The target is a bacterial heme NO binding protein; the sequence shown may be one domain of it.

Target sequence: MYGLVNRAIQGLVENQFGTEAWERICTRADIDGGSGFVAMEAYDDAITYALVGAASAELGLDAGTVLESFGEYWTLYTIEEGYGDMLTMMGSTLEEFLDNLDSMHDRIRATMPDLVPPSFEREEQPDGSSILHYRSERAGLAPMVQGLLRGLAKRFDSELEIEHVDSPEPGHDRFRIREVR

Starting binder, a 75-residue minibinder: NEEDELDEEIEELIERFDDAADEAADEIRELEEEEEEDEDGDELRRRILFFLALFIYFQPWAFALVILRVFRRLQ

Here is the predicted structure of the unmutated complex.
């Protein structure tokens, strides 16, 4: 895992539970949290596994809660870490951002044909809402998508009504999205 | 057994997303070396931002799979 992920774990924990919780997690995981992580440097995956395991033990959270919280935090974190220019390139509105994310899936398939990445396909509805199709090779990640959508809404100063409509097949979820303001 | 098979499937997906992130990181480094050689800055910047977007796209999913795997083992 790259240090970007481990920095996001630290930021999520410190933001929601405080620095003392992060220190306890690092102690339990036997990791020197004071050194910091370098975002674009690769780290042993064992570090990430140890941090997640220790955070679960210290905080007593379930997988769905952790996934949703991480997804919600991710947009804020990427802006704070200096990736805001990349996010701005993807769009200045929620609709534009989702459409560019959809387009990125096609480019990934053309560039890396052996990879089936998670994809997002937006379908505009006659009533002004959108259906967002989420597809991935592994079921169980829908809570993270809900978190990501809430974080995106905050990025665009929008309030979203988000409804998980259904999962017509494993690895395919549909979300109804309506901007309120 | 079924638990071992699920762990192997999750681990394989994590590796595929990590490999994709490695490829994106390699492209960023290669393009930054070209920028040092004083090439067209606007087009080079757009290419760097594209691979950065791929890197930011793949890493959180690899981590989400780590979360799923860790919590399965705790149950």
């Amino acid at each position: 895992m790259y240090g970007l992920v481990n920095r996001a774990i630290q930021g999520l924990v410190e933001n929601q539970f405080g620095t003392e919780a992060w220190e306890r997690i690092c102690t339990r995981a036997d990791i020197d949290g004071g050194s910091g992580f370098v975002a674009m440097e690769a780290y042993d995956d064992a570090i990430t596994y140890a941090l997640v395991g220790a955070a679960s033990a210290e905080l007593g959270l379930d997988a769905g809660t952790v996934l949703e919280s991480f997804g919600e935090y991710w947009t804020l974190y990427t802006i704070e870490e200096g990736y805001g220019d990349m996010l701005t390139m993807m769009g200045s509105t929620l609709e534009e951002f989702l459409d560019n994310l959809d387009s990125m899936h096609d480019r990934i398939r053309a560039t890396m044909p052996d990879l089936v990445p998670p994809s997002f396909e937006r379908e505009e509805q006659p009533d002004g809402s959108s259906i967002l199709h989420y597809r991935s090779e592994r079921a169980g990640l829908a809570p993270m998508v809900q978190g990501l959508l809430r974080g995106l809404a905050k990025r665009f100063d929008s309030e979203l009504e988000i409804e998980h409509v259904d999962s017509p097949e494993p690895g395919h979820d549909r979300f109804r999205i309506r901007e309120v303001r | 057994n079924e638990e071992d098979e699920l762990d192997e499937e999750i681990e394989e997906l994590i590796e595929r997303f990590d490999d994709a992130a490695d490829e994106a990181a390699d492209e960023i480094r290669e393009l930054e070396e070209e920028e040092e050689e004083d090439e067209d800055g606007d087009e080079l910047r757009r290419r760097i931002l594209f691979f950065l977007a791929l890197f930011i796209y793949f890493q959180p999913w690899a981590f989400a799979l780590v979360i799923l795997r860790v919590f399965r083992r705790l149950q």

Everything below is computed, not measured: the structures come from a prediction model, and each effect was judged by comparing how favorably the model rated the interface before and after a change.

## Phe17 to Tyr with Ile56 to Leu

This mutant changed one residue on each binder helix, Phe17 to Tyr on helix 1 and Ile56 to Leu on helix 2. Predicted binding was stronger than for the starting design, so both substitutions entered the reference. Phe17 had packed against the target's Leu115 and Pro118. Tyr17 kept those contacts, added Pro117, and formed a hydrogen bond to the backbone of target Val116. Leu56 still packed on the target's Tyr83 and Met86 but lost Trp74. Tyrosine keeps an aromatic ring and adds a polar group, which may have helped, though the two changes were not tested apart.

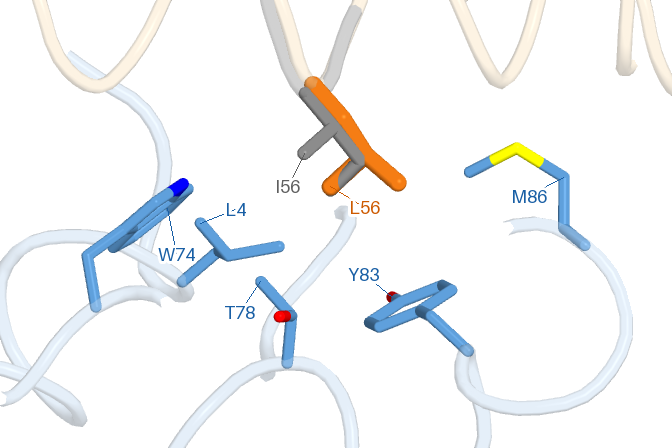
Close-up of binder Ile56 to Leu, with the old side chain in gray, the new one in orange, and target residues Leu4, Trp74, Thr78, Tyr83 and Met86 in blue. These views use one predicted model apiece and draw its polar contacts as dashes; the discussion ignores those that don't recur across predictions.

## Val70 to Arg

Near the end of helix 2, Val70 to Arg was tested alone. Predicted binding became weaker, and the reference stayed as it was. Val70 had packed on the target's Tyr49 and Val52; Arg70 kept only Val52. Nearby, binder Arg69 also lost its packing on Tyr49. A long, charged side chain is probably a poor replacement for a small apolar one beside Val52.

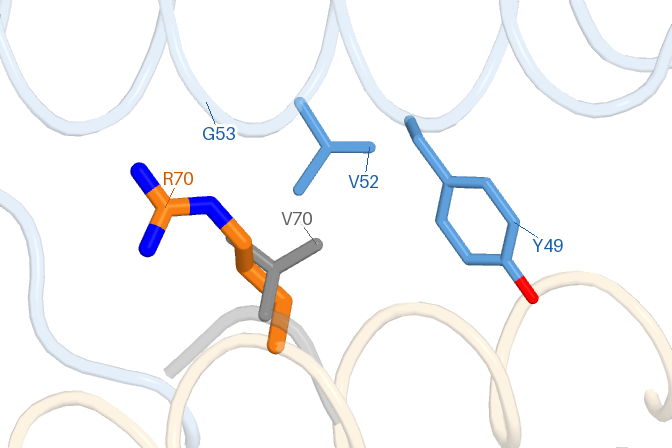
Close-up of binder Val70 to Arg, with target residues Tyr49, Val52 and Gly53.

## Leu56 to Ser with Leu68 to Val

Both substitutions were on helix 2: Leu56 to Ser and Leu68 to Val. Binding was predicted to be much weaker, and neither was kept. In the reference, Leu56 packed on the target's Tyr83 and Met86, and Leu68 on Gly140 and Leu141. The model could not place either new side chain with confidence, so there are no new contacts to compare. Serine is small and polar, a likely handicap beside Tyr83 and Met86, but the share due to Val68 is unknown.

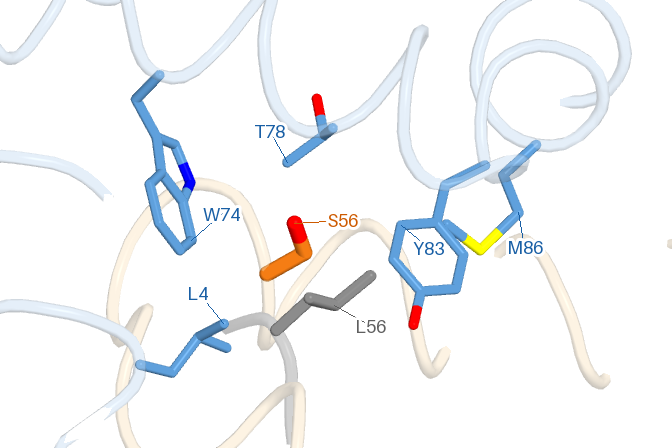
Close-up of binder Leu56 to Ser, with target residues Leu4, Trp74, Thr78, Tyr83 and Met86.

## Asp18 to Asn

On helix 1, Asp18 to Asn was the only change. Predicted binding was stronger, and Asn18 joined the reference. Asp18 had packed on the target's Met1 while sitting close to Asp45, another negative charge. Asn18 kept the Met1 contact and formed a hydrogen bond to Asp45. The likeliest reason is that a neutral side chain removes the repulsion between two acids.

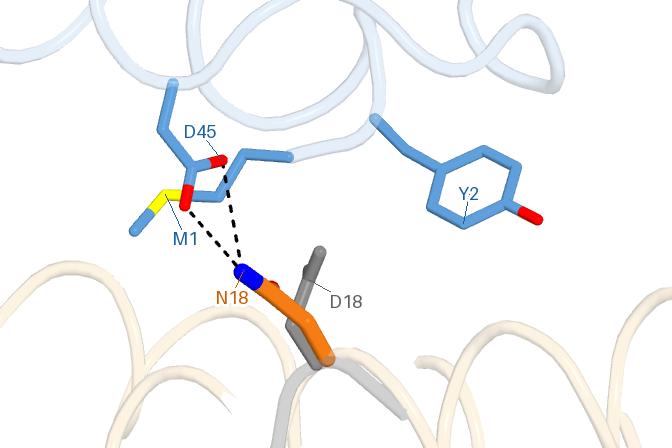
Close-up of binder Asp18 to Asn, with target residues Met1, Tyr2 and Asp45.

## Leu56 to Phe with Ala62 to Glu

This mutant combined two helix 2 substitutions, Leu56 to Phe and Ala62 to Glu. It was predicted to bind more weakly, and the reference did not change. Direct contacts actually grew: Phe56 kept the target's Tyr83 and Met86 and added Leu4, Trp74 and Thr78, while Glu62 packed on Met1, which Ala62 had hardly reached. Elsewhere, two binder hydrogen bonds were lost, from Tyr17 to the backbone of target Val116 and from Gln59 to the backbone of target Tyr2. Those losses may have mattered, but the contacts at the changed positions do not explain the result.

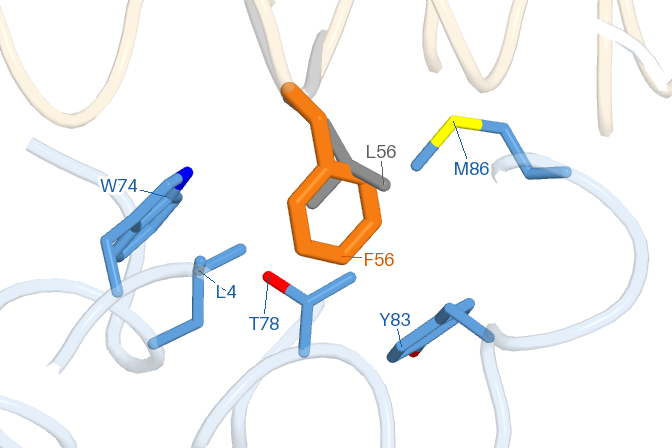
Close-up of binder Leu56 to Phe, with target residues Leu4, Trp74, Thr78, Tyr83 and Met86.

## Leu54 to Trp

Leu54 to Trp, on helix 2, was made alone. Predicted binding was essentially unchanged, so the reference kept leucine. Leu54 had packed on the target's Met104 and Ile108. Trp54 gave up Met104, held Ile108, and reached Thr111 and Met112. The larger aromatic ring seems to have exchanged one set of contacts for another without net benefit.

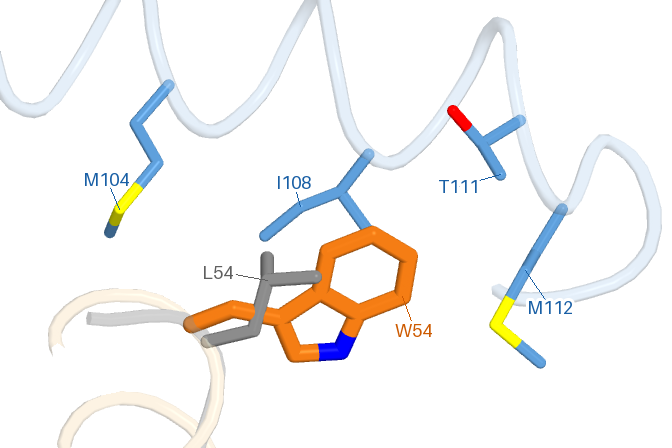
Close-up of binder Leu54 to Trp, with target residues Met104, Ile108, Thr111 and Met112.

## Phe50 to Tyr with Pro60 to Leu

Here Phe50 to Tyr was paired with Pro60 to Leu, both on helix 2. The pair gave stronger predicted binding and was carried forward. Tyr50 packed on the target's Arg107 just as Phe50 had. Pro60 had touched only Trp74, whereas Leu60 packed on Phe70, Trp74, Met144 and Leu148. That wider apolar contact is a plausible source of the predicted gain, although Tyr50 could have contributed. The improvement came despite the loss of a salt bridge between binder Arg16 and target Glu137.

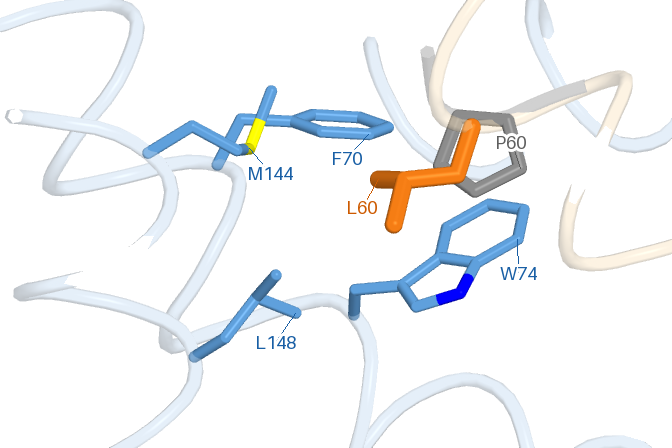
Close-up of binder Pro60 to Leu, with target residues Phe70, Trp74, Met144 and Leu148.

## Leu49 to Tyr

At the start of helix 2's contact surface, Leu49 to Tyr was tried alone. It left predicted binding about level with the reference, which was retained. Both side chains packed on the target's Asp85, Met86 and Met89. Farther away, binder Glu9 lost its salt bridge with target Arg138 and Arg45 lost one with Asp85, while Tyr17 gained a hydrogen bond to the backbone of Leu115. The unchanged local packing fits the flat result.

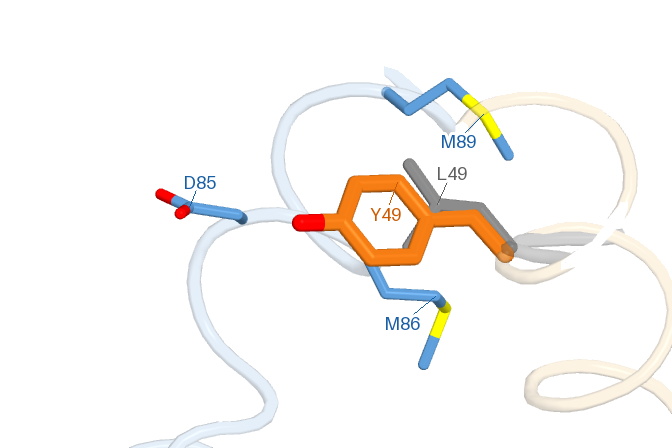
Close-up of binder Leu49 to Tyr, with target residues Asp85, Met86 and Met89.

## Tyr57 to Phe with Gln59 to Asn

Two helix 2 residues changed together, Tyr57 to Phe and Gln59 to Asn. The model saw no real difference in predicted binding, and neither substitution was kept. Tyr57 had packed on the target's Leu101, Met104, Ile108 and Pro117 and made a hydrogen bond to the backbone of Pro118. Phe57 lost that bond but kept the packing and added Pro118. Asn59 preserved Gln59's hydrogen bond to the backbone of target Tyr2 and its packing on Tyr2 and Val5, and added Leu4. Retained aromatic packing may have offset the lost hydrogen bond.

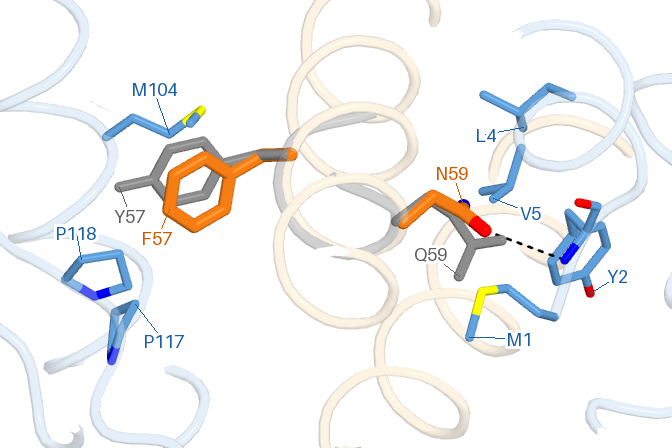
Close-up of binder Tyr57 to Phe and Gln59 to Asn, with target residues Met1, Tyr2, Leu4, Val5, Met104, Pro117 and Pro118.

## Trp61 to Phe with Ala64 to Leu

Trp61 to Phe and Ala64 to Leu altered neighboring parts of helix 2. Predicted binding held steady, and the reference was not replaced. Trp61 had packed on the target's Pro118, Phe120, Tyr134, Leu141 and Met144; the smaller Phe61 kept Pro118, Phe120 and Met144. Leu64 packed on Met144, as Ala64 had. Binder Leu60 lost its contacts with Met144 and Leu148. Phenylalanine probably preserved enough of the aromatic contact, but Leu64 may have masked a cost.

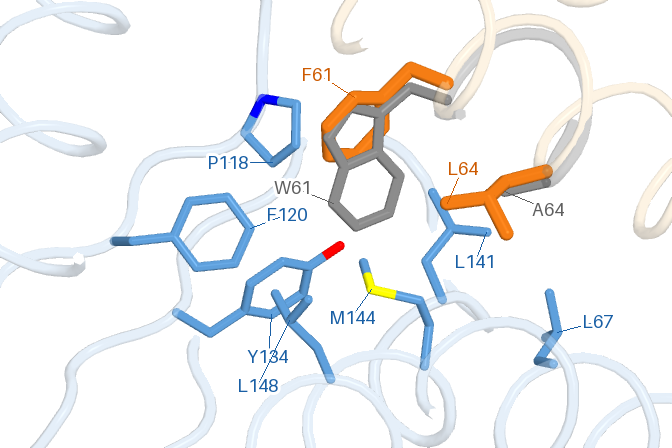
Close-up of binder Trp61 to Phe and Ala64 to Leu, with target residues Leu67, Pro118, Phe120, Tyr134, Leu141, Met144 and Leu148.

## Leu65 to Met with Phe71 to His

Toward the end of helix 2, Leu65 to Met was combined with Phe71 to His. The result was nearly the same predicted binding, with no change of reference. Met65 packed on the target's Arg138, as Leu65 had. Phe71 had packed on Ser56, Leu61, Asp62, Ala63 and Val66. His71 packed only on Asp62 and Ala63, but formed hydrogen bonds to Ser56 and to the backbone of Ala63. These polar contacts may have made up for the lost packing.

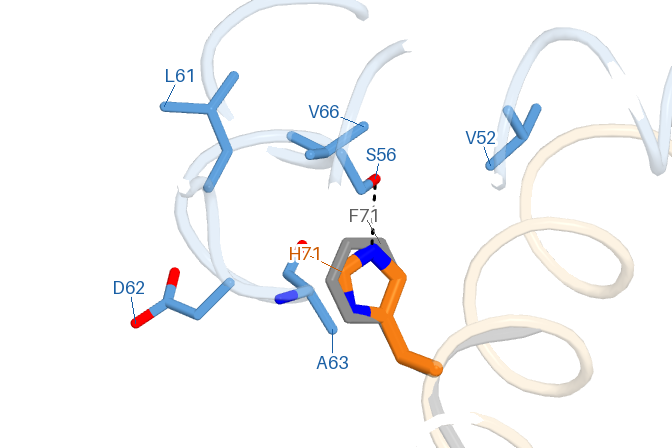
Close-up of binder Phe71 to His, with target residues Val52, Ser56, Leu61, Asp62, Ala63 and Val66.

## Leu13 to Glu with Val66 to Ile

This mutant joined Leu13 to Glu on helix 1 with Val66 to Ile on helix 2. Binding was predicted to be stronger, and both substitutions became part of the reference. Leu13 had made only marginal contact with the target's Arg138; Glu13 formed a salt bridge with it. Ile66 kept Val66's packing on Thr48 and Tyr49 and added Met1. Opposite charges at Arg138 offer a sensible reason, but the slightly larger Ile66 may share the credit.

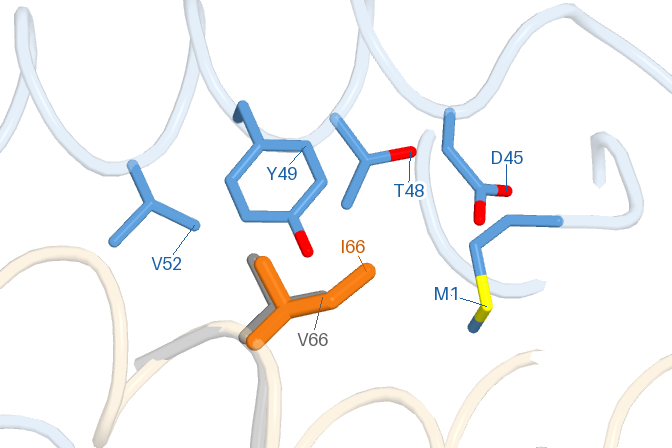
Close-up of binder Val66 to Ile, with target residues Met1, Asp45, Thr48, Tyr49 and Val52.

## Glu36 to Ala with Ile67 to Val

Glu36 to Ala on helix 1 was tested with Ile67 to Val on helix 2. Predicted binding barely moved, and the reference stood. Position 36 had no steady target contact before or after. Ile67 had packed on the target's Val66 and Leu67; Val67 kept both and added Val52 and Ala63. Binder Arg69, however, lost its hydrogen bond to target Tyr49. Similar apolar side chains at position 67 probably account for much of the tolerance.

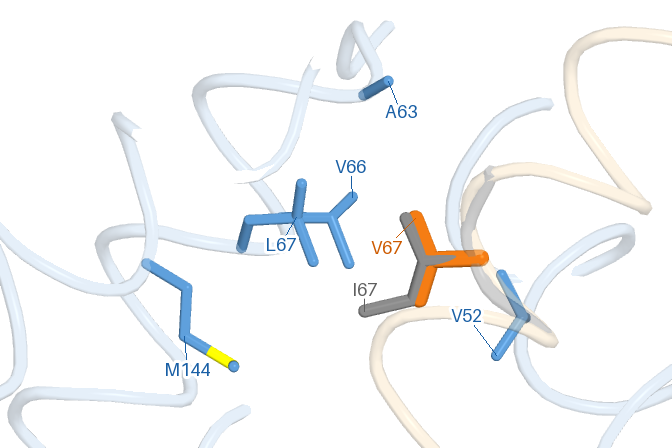
Close-up of binder Ile67 to Val, with target residues Val52, Ala63, Val66, Leu67 and Met144.

## Glu13 to Met with Phe71 to Asp

Glu13 to Met on helix 1 came with Phe71 to Asp on helix 2. The model predicted weaker binding, and both were dropped. Met13 lost the salt bridge with target Arg138 and hardly touched that residue. Asp71 kept only Ala63 of the five target residues Phe71 had packed against. Losing a charge pair and a broad aromatic contact could each be costly; the trial does not separate them.

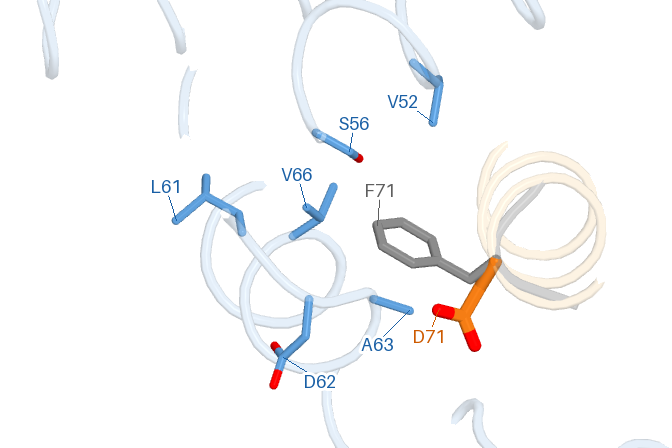
Close-up of binder Phe71 to Asp, with target residues Val52, Ser56, Leu61, Asp62, Ala63 and Val66.

## Ala20 to Leu with Leu52 to Gln

Ala20 to Leu on helix 1 was paired with Leu52 to Gln on helix 2. Overall, predicted binding was unchanged, and the reference remained in place. Ala20 had barely met the target's Leu115, while Leu20 packed on both Met112 and Leu115. Gln52 still packed on Tyr83 and Met86, like Leu52. The added apolar contact at position 20 may have balanced a cost from the polar Gln52, but the pair cannot show this.

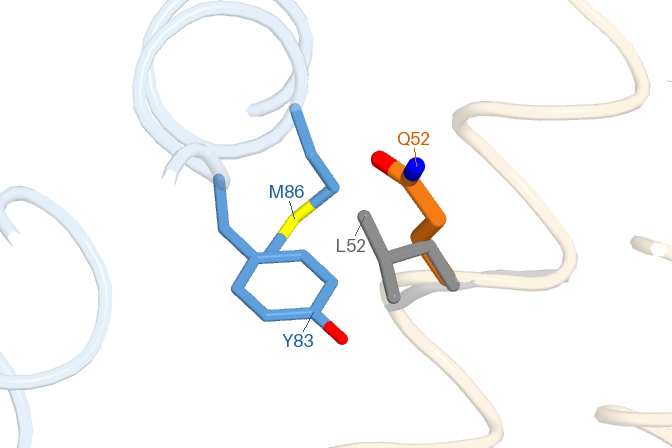
Close-up of binder Leu52 to Gln, with target residues Tyr83 and Met86.

## Phe55 to Ser with Leu56 to Glu

Adjacent helix 2 residues were replaced, Phe55 to Ser and Leu56 to Glu. Predicted binding was weaker, and the reference was unchanged. Phe55 had packed on the target's Tyr2, Leu4 and Met40; Ser55 made only slight contact with Tyr2 and Met40. Leu56 had packed on Leu4, Trp74 and Tyr83, of which Glu56 kept only Tyr83. Swapping two apolar side chains for polar or charged ones probably removed useful packing, though their separate effects are unknown.

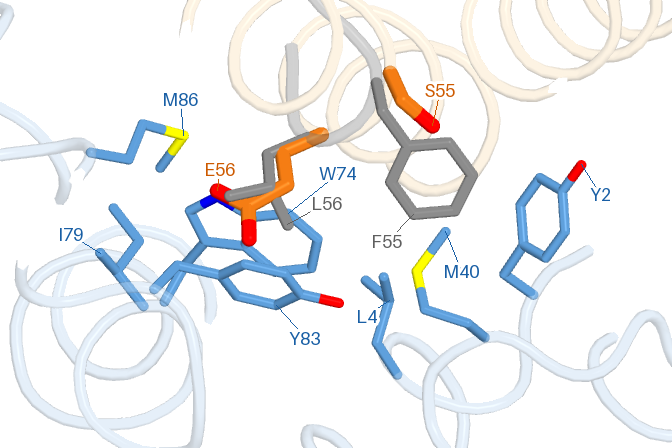
Close-up of binder Phe55 to Ser and Leu56 to Glu, with target residues Tyr2, Leu4, Met40, Trp74, Ile79, Tyr83 and Met86.

## The best design

The best design was the mutant with Glu13 and Ile66, which also carried Tyr17, Asn18, Tyr50, Leu56 and Leu60. Its predicted binding was much stronger than the starting design's.

Final sequence: NEEDELDEEIEEEIERYNDAADEAADEIRELEEEEEEDEDGDELRRRILYFLALFLYFQLWAFALIILRVFRRLQ

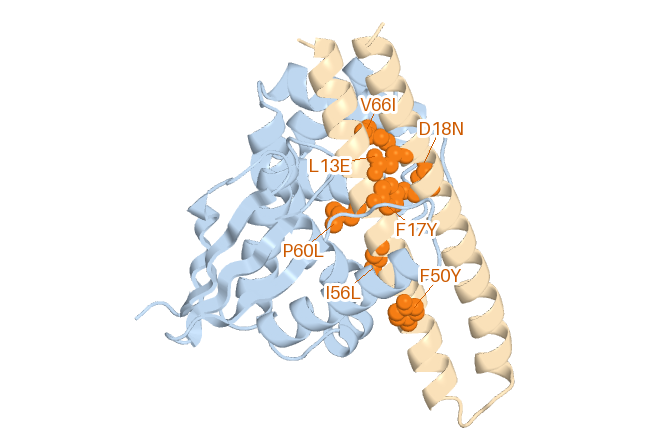
The whole final complex, with the target in pale blue, the binder in pale orange, and side chains that differ from the starting design shown as orange spheres.

## What this target wants from a binder

The predictions favor a mostly apolar helix 2, with helix 1 adding polar and charged contacts at the edge. Position 56 calls for leucine: serine, phenylalanine and glutamate all appeared in mutants predicted to be weaker, though always with a partner change. Leucine at 60 is favored for its reach across the target's Phe70, Trp74, Met144 and Leu148, again with some doubt because Tyr50 arrived with it. Position 70 should stay small and apolar; arginine there was predicted to be weaker on its own.

On helix 1, the clearest lesson is to keep a negative charge away from target Asp45: asparagine at 18 improved the prediction over aspartate in isolation. Glutamate at 13 suits target Arg138, and Tyr17 suits the loop around Leu115 to Pro118, but both came in pairs.

Other positions look more forgiving. Trp54 and Tyr49 were each neutral alone, and Phe57, Phe61, Val67 and Gln52 were neutral in pairs. At 71, an aromatic side chain is the safer choice: histidine was tolerated, while aspartate appeared in a mutant predicted to be weaker. Above all, avoid placing charge where helix 2 meets apolar target residues, and do not assume that more contacts mean stronger predicted binding, as Phe56 with Glu62 showed.